Designing a nanobody against a MoaD/ThiS family protein

The binder covers a surface of helices and neighboring loops, where exposed leucines lie among charged and polar side chains. The target is a MoaD/ThiS family protein from Nitrospirota, possibly a single domain of it.

Target sequence: MVTVLVFGLTLRDAVGETEFELEVPEPTTVRKLVEANQDRMGPLLQFLLNREMMIAVNKKVSGEDTVVKDGDIVKFSHQSRTSYDGTRDIPI

Starting nanobody: EVQLVESGGGLVQAGGSLRLSCAASGSISSASWIGWYRQAPGKQRVVVASINSGGTTYYSNSVKGRFTISRDNAKNTVYLQMNSLKPEDTAVYYCWLRVSGSTDYWGQGTQVTVSS

Computed backbone of the complex, before any changes:
């Protein structure tokens, strides 16, 4: 099981849950985990694509391609993007 | 390294249709995501539609049911079919791809103007 933590009002309103577990039978990535579980995490895709979501795996700042395996904890937080020109710099 | 060239923008009346094309200078098969963003006057650039290497699509709620993304890997081209256009769809449309979680590539943009 992978534990998913959803932080902040924006993401919690979109997902409707604050903490849940997902079966992860084989190592995957954060991006693929979200894509495979769209029934619960589909609303997160807009934030992922728009670079409005900070990702941490096991308390380490991570990205959408970070590997996720059984026993891991994935935290999603809303992150303001740098809005200057449509290119997004995401502070870590 | 990757260049993206959009075409197909223009002026169209509300209720009309346009088809945007984006030709990539390199293979799109390795992209995590490829698709379209738009930027309306005074607003941030936001995702409109995307497609991953496995064929999974995403559409923003404002365009779902009206827009269709597709791709042709052999031609390194992605398309956005825009139907039932509304004045609020007026924006510069950017072709975009993400190779990894850290790198985005952008086209120059094509103007779409929908008049009432």
């Amino acid at each position: 099981m992978v534990t998913v933590l959803v932080f902040g009002l924006t993401l919690r309103d979109a997902v409707g849950e604050t903490e849940f577990e997902l079966e992860v039978p084989e190592p995957t990535t954060v991006r693929k985990l979200v894509e495979a579980n769209q029934d619960r995490m589909g609303p997160l895709l807009q934030f992922l694509l728009n670079r409005e979501m900070m990702i941490a795996v096991n308390k380490k700042v991570s990205g959408e391609d970070t590997v996720v395996k059984d026993g891991d904890i994935v935290k999603f937080s809303h992150q303001s993007r740098t809005s200057y020109d449509g290119t997004r710099d995401i502070p870590i | 390294e990757v260049q993206l060239v959009e075409s197909g923008g223009g002026l169209v009346q509300a209720g009309g249709s346009l088809r945007l094309s984006c030709a990539a200078s390199g293979s799109i098969s390795s992209a995590s995501w490829i698709g379209w963003y738009r930027q309306a006057p005074g607003k941030q650039r936001v995702v409109v539609a995307s497609i991953n290497s496995g064929g999974t699509t995403y559409y923003s709620n404002s365009v779902k049911g009206r827009f269709t993304i597709s791709r042709d890997n052999a031609k390194n081209t992605v398309y956005l079919q825009m139907n039932s256009l509304k004045p609020e769809d007026t924006a510069v449309y950017y072709c975009w791809l993400r190779v990894s979680g850290s790198t985005d590539y952008w086209g120059q943009g094509t103007q779409v103007t929908v008049s009432s």

Every structure here is a prediction, and each verdict on binding is computed from those models rather than measured. Numbering runs sequentially along each chain, without an antibody scheme. Each mutant is made from, and compared with, the best design so far, called the template. All edits are in the binder.

1. S100, in CDR3, only grazes target D65. What does S to E at position 100 do? Result: The mutant is level with the template in silico, and the edit is dropped. The glutamate also only grazes D65, so it probably has little to gain or disturb.

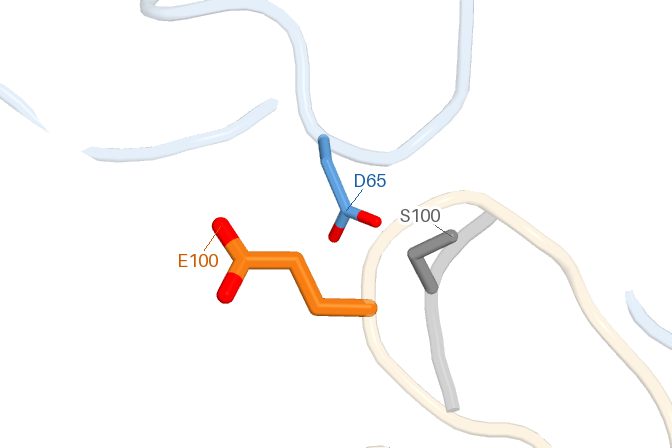
S to E at position 100 beside target D65, with the old side chain gray, the new one orange and target residues blue. Dashes in these pictures mark polar contacts in a single prediction; a bond that most other predictions lack is treated as absent in the text.

2. S50 in CDR2 and T103 in CDR3 brush target L49 and R51 respectively, while the backbone of G101 in CDR3 hydrogen-bonds to target R51 and D65. What follows from S to N at position 50, G to R at position 101 and T to L at position 103? Result: The mutant underperforms badly in silico and is discarded. No reliable binding arrangement emerges. An arginine near target R51 might be repelled, but no edit can be singled out.

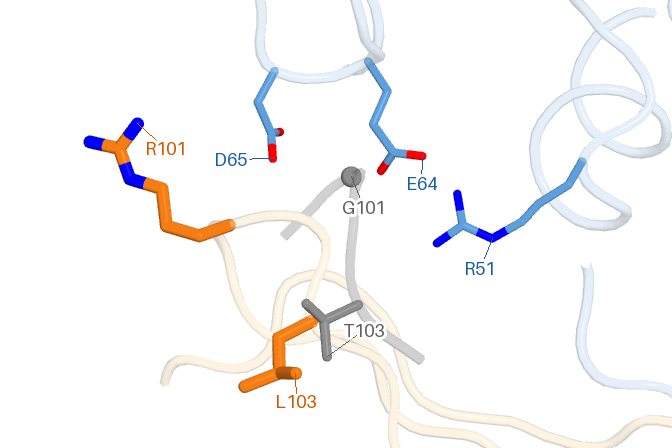
G to R at position 101 and T to L at position 103, overlaid on the template's pose near target R51, E64 and D65.

3. Y58, in CDR2, rests against target L45, Q46 and L49, while I34 in CDR1 and V99 in CDR3 make no lasting contact. How do I to T at position 34, Y to W at position 58 and V to Y at position 99 fare? Result: The set is computed to be favorable, and all three edits enter the template. W58 meets the same residues, and its broader ring may cover the leucines better. T34 and Y99 make no lasting contact either, but could act indirectly: binder W33 trades target L45 for L48 and E64.

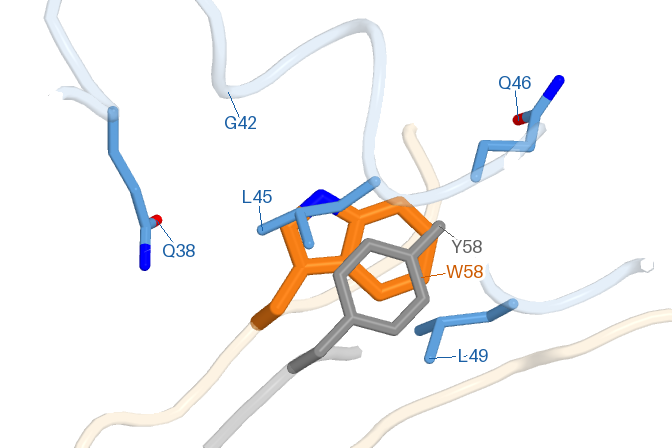
Y to W at position 58, with target G42, L45, Q46 and L49.

4. W33, in CDR1, lies against target R31, E35, L48, L49 and E64 and hydrogen-bonds to E35. S53, in CDR2, has no steady partner. What about W to Y at position 33 with S to E at position 53? Result: The mutant outperforms the template in silico and replaces it. Y33 retains R31, L49 and the bond to E35, while E53 forms salt bridges with target R31 and K32. Pairing an acid with these basic helix residues plausibly helps, though this mutant cannot separate the two edits.

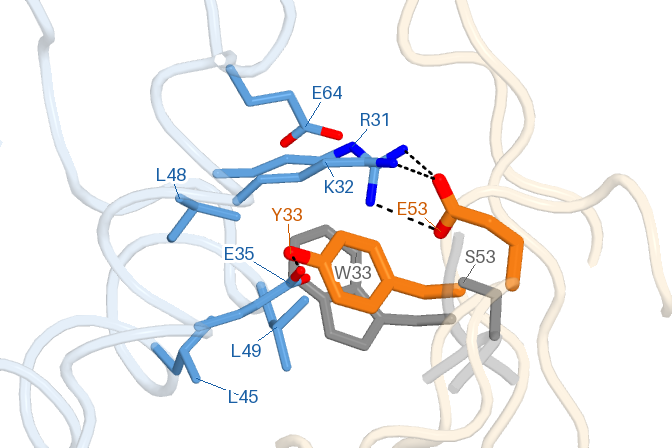
W to Y at position 33 and S to E at position 53, with target R31, K32, E35 and L49.

5. G101 now only skims target D65. What is the effect of G to E at position 101? Result: This edit is computed to be favorable and is carried forward. E101 lies against target G63 and E64 and hydrogen-bonds to the E64 backbone, while its own backbone bonds to target R51. Binder framework residues Y37 and W106 also gain contact with target I90 and P91, respectively. The added contacts apparently outweigh the nearby negative charges of E64 and D65.

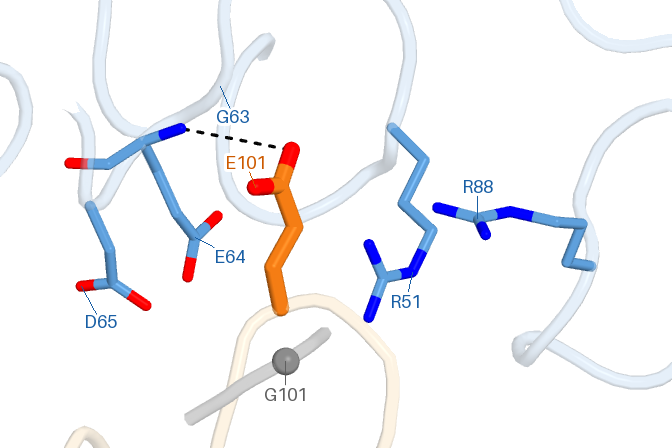
G to E at position 101, with target R51, G63, E64 and D65.

6. S50 brushes target L49 and W96 in CDR3 presses against it. R98, also in CDR3, hydrogen-bonds to the L49 backbone and forms a salt bridge with target E64. What comes of S to V at position 50, W to Y at position 96 and R to E at position 98? Result: The combination is computed to be strongly unfavorable and is rejected. The model finds no dependable placement for the binder. Reversing the charge that faces E64 is a likely contributor, although the other edits may matter too.

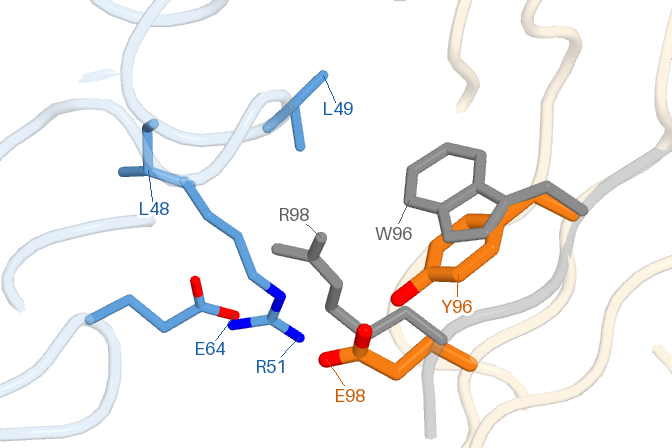
R to E at position 98 and W to Y at position 96, overlaid on the template's pose near target L49, R51 and E64.

7. Besides covering its helix patch, W58 now hydrogen-bonds to the backbone of target G42. R98 and E101 both engage target E64. How does the design respond to W to Y at position 58, R to Y at position 98 and E to G at position 101? Result: It underperforms in silico, so the template stays. Y58 lacks the G42 bond, Y98 turns to target D65 and R88, and G101 only skims D65. The new contacts seem not to repay the losses at G42 and E64.

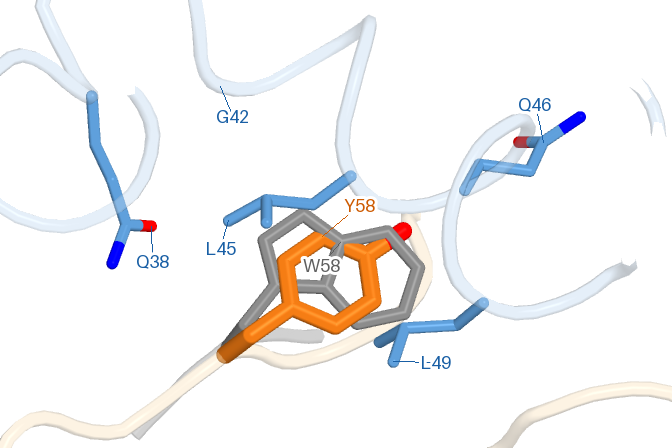
W to Y at position 58, with target G42, L45, Q46 and L49.

8. E53 pairs with target R31 and K32, close to the like charge of target E35. What does E to T at position 53 do? Result: The mutant underperforms by a wide margin in silico and is set aside. The short, neutral threonine finds no steady partner, and binder framework contacts with target I90 and P91 are lost as well. Since this edit stands alone, it is good evidence that the salt bridges matter.

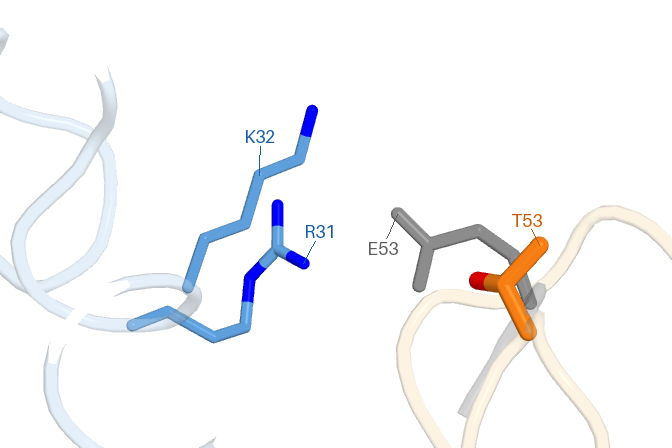
E to T at position 53, with target R31 and K32.

9. In CDR3, S100 brushes target R51 and D65, E101 engages target R51, G63 and E64, and D104 forms a salt bridge with R51. What happens with S to P at position 100, E to M at position 101 and D to L at position 104? Result: These edits are computed to be highly unfavorable, and none is kept. The predicted docking becomes uncertain. Removing the acids near R51 could be responsible, as could proline's restriction of the loop backbone.

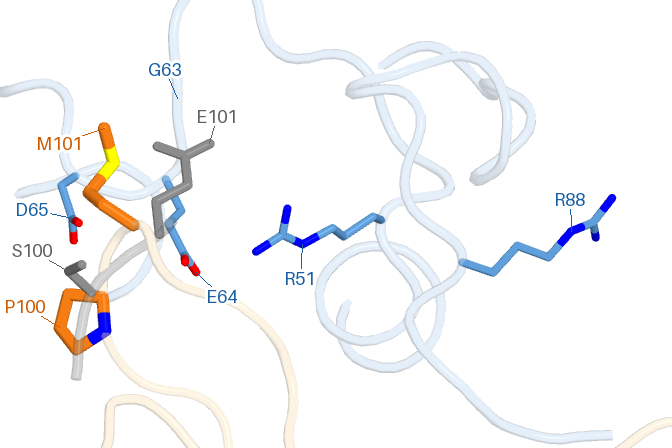
E to M at position 101 and S to P at position 100, with target R51, G63, E64 and D65.

10. R98 links the target's L49 backbone and E64, despite sitting near positively charged target R51. How does R to W at position 98 fare? Result: It underperforms severely in silico, leaving the template unchanged. W98 leans on target R31, E64 and R88 but makes neither of arginine's polar links, and binder E53 loses its salt bridge with R31. Bulk appears a poor substitute for a long, positive hydrogen-bond donor.

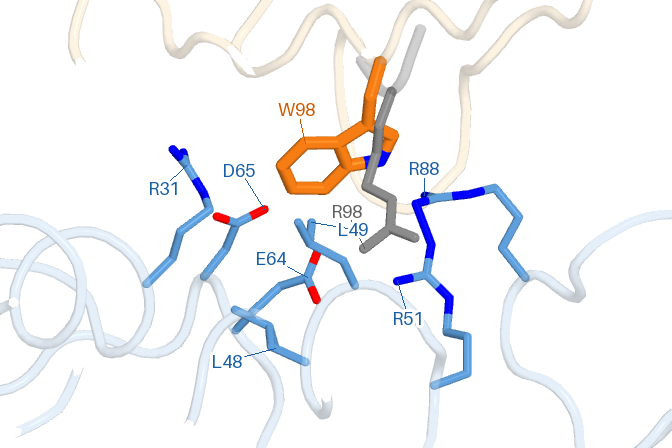
R to W at position 98, with target R31, L49, E64 and R88.

11. E53 pairs with target R31 and K32, and R98 with target E64. What results from E to F at position 53 and R to H at position 98? Result: The pair is computed to be very unfavorable and is dropped. F53 makes no lasting contact, and H98 hydrogen-bonds to target R88 instead. Binder D104 also switches from target R51 to R88. The loss of charge pairing at both edited sites probably explains the decline.

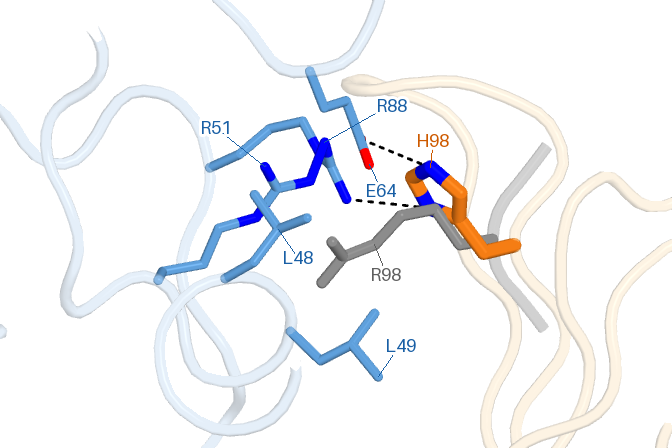
R to H at position 98, with target L49, R51, E64 and R88.

12. S32, in CDR1, hydrogen-bonds to target R31, W58 bonds to target G42, and E101 lies against target G63 and E64. What do S to L at position 32, W to Y at position 58 and E to G at position 101 bring? Result: In silico the mutant greatly underperforms the template, which is retained. L32 hardly reaches R31, Y58 bonds to the backbone of target Q46 instead, and G101 keeps just the backbone bond to target R51. Salt bridges to target K32 and E64 also vanish, suggesting that the damage spreads beyond the edited sites.

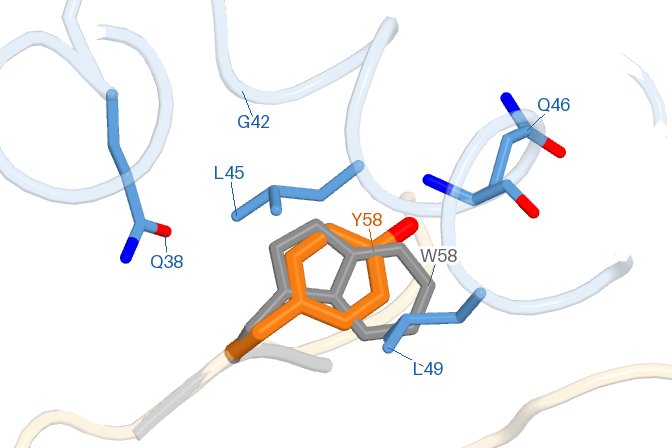
W to Y at position 58, shown with target Q38, G42, L45, Q46 and L49.

13. Y33 sits against target R31, E35 and L49, E101 against target G63 and E64, and S102 in CDR3 grazes target R51 and R88. What about Y to R at position 33, E to M at position 101 and S to A at position 102? Result: The mutant is computed to be sharply unfavorable and is not adopted. No trustworthy complex is predicted. Replacing a ring with a positive charge beside R31 may contribute, but the edits cannot be disentangled.

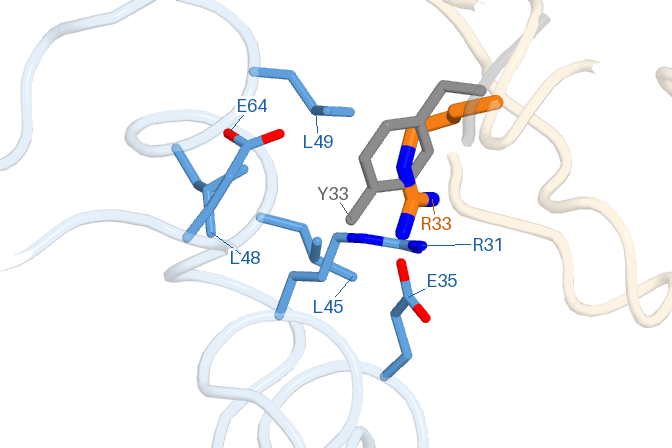
Y to R at position 33, overlaid on the template's pose near target R31, E35 and L49.

14. Y33, W58 and E101 hydrogen-bond to target E35, G42 and E64, respectively. What follows from restoring the starting residues with Y to W at position 33, W to Y at position 58 and E to G at position 101? Result: The mutant underperforms heavily in silico and is rejected. The binder shifts on the target, those hydrogen bonds disappear, and its framework loses contact with target I90. W33 and Y58 still cover target L45 and L49, so that coverage alone seems insufficient to match the template.

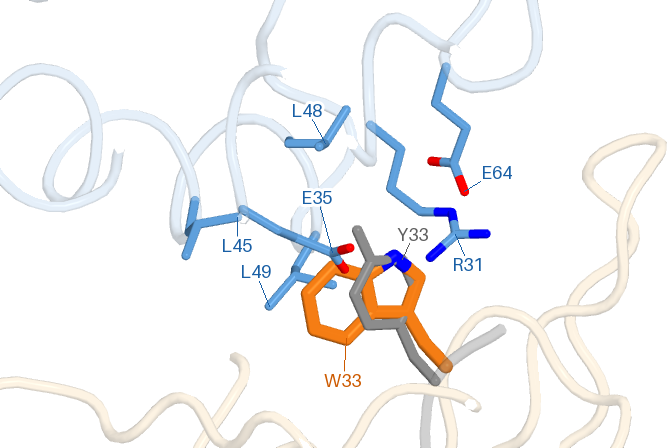
Y to W at position 33, with target R31, E35, L45 and L49.

15. N52, in CDR2, hydrogen-bonds to target E35, W58 spans target G42, L45, Q46 and L49, and D104 pairs with target R51. How do N to G at position 52, W to L at position 58 and D to E at position 104 fare? Result: Together they are computed to be markedly unfavorable, so the template stands. G52 scarcely reaches E35 and L58 holds only L45, while E104 preserves the salt bridge. The smaller side chains at 52 and 58 are the likelier causes.

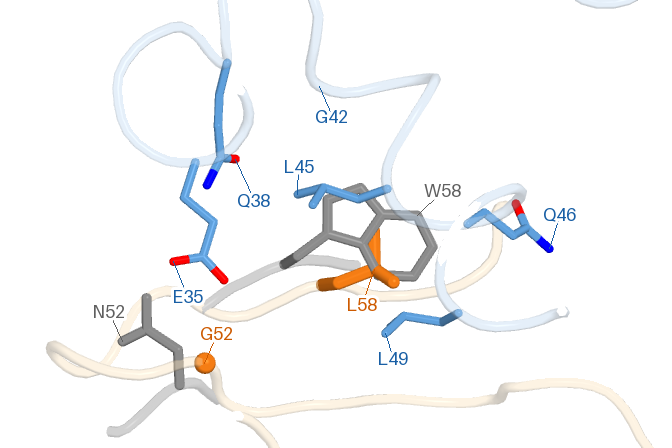
W to L at position 58 and N to G at position 52, with target E35, G42, L45, Q46 and L49.

16. Y33 lies across target R31, E35 and L49 and hydrogen-bonds to E35. What does Y to G at position 33 do? Result: The mutant underperforms drastically in silico and is discarded. This edit alone leaves the binder without a convincing predicted position. Glycine removes both ring and hydroxyl and may loosen CDR1, suggesting that this side chain is an anchor.

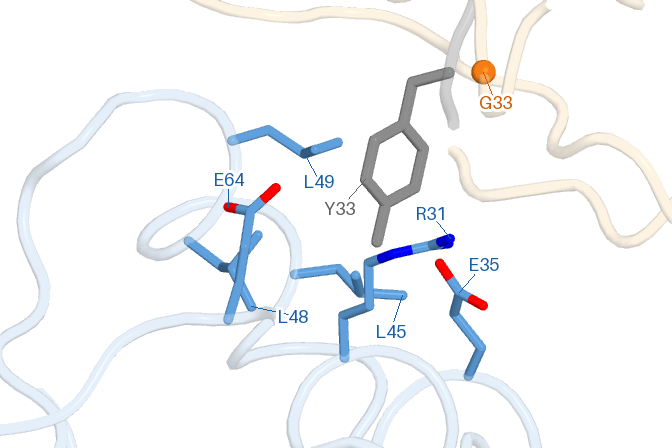
Y to G at position 33, overlaid on the template's pose near target R31, E35 and L49.

The best design overall is mutant 5, which carries Y33, T34, E53, W58, Y99 and E101. It far outperforms the starting nanobody in silico, and its interface is predicted with confidence.

Final sequence: EVQLVESGGGLVQAGGSLRLSCAASGSISSASYTGWYRQAPGKQRVVVASINEGGTTWYSNSVKGRFTISRDNAKNTVYLQMNSLKPEDTAVYYCWLRYSESTDYWGQGTQVTVSS

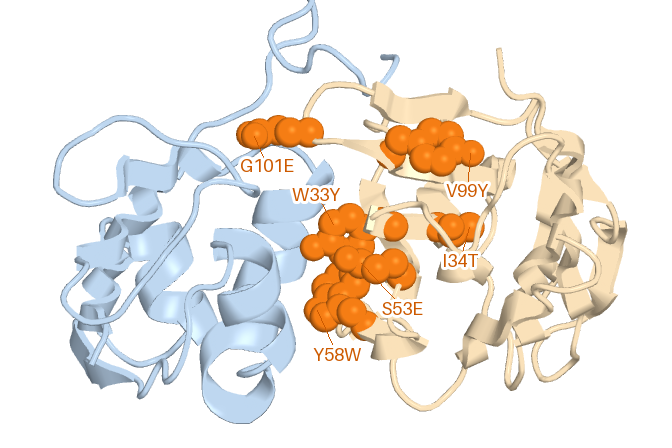
The final complex, with the target pale blue, the binder pale orange and side chains that differ from the start as orange spheres.

For this target, the predictions favor a binder that surrounds target L49 with aromatic and nonpolar side chains, here Y33, V47, W58 and W96. Position 33 suits a ring that can also hydrogen-bond to target E35. Tryptophan appears preferable at 58, though it is never tested alone. Around this core, the models favor glutamate at 53 for target R31 and K32, arginine at 98 for target E64 and the L49 backbone, and glutamate at 101 against target G63 and E64.

The final model also uses binder N52 to bond to target E35, an acid at 104 to pair with target R51, and framework Y37, R45 and W106 to cover the target's I90 and P91 segment. The clearest things to avoid, each computed to be costly by itself, are stripping the side chain from 33, swapping the acid at 53 for a short neutral residue, and replacing the arginine at 98 with a bulky ring.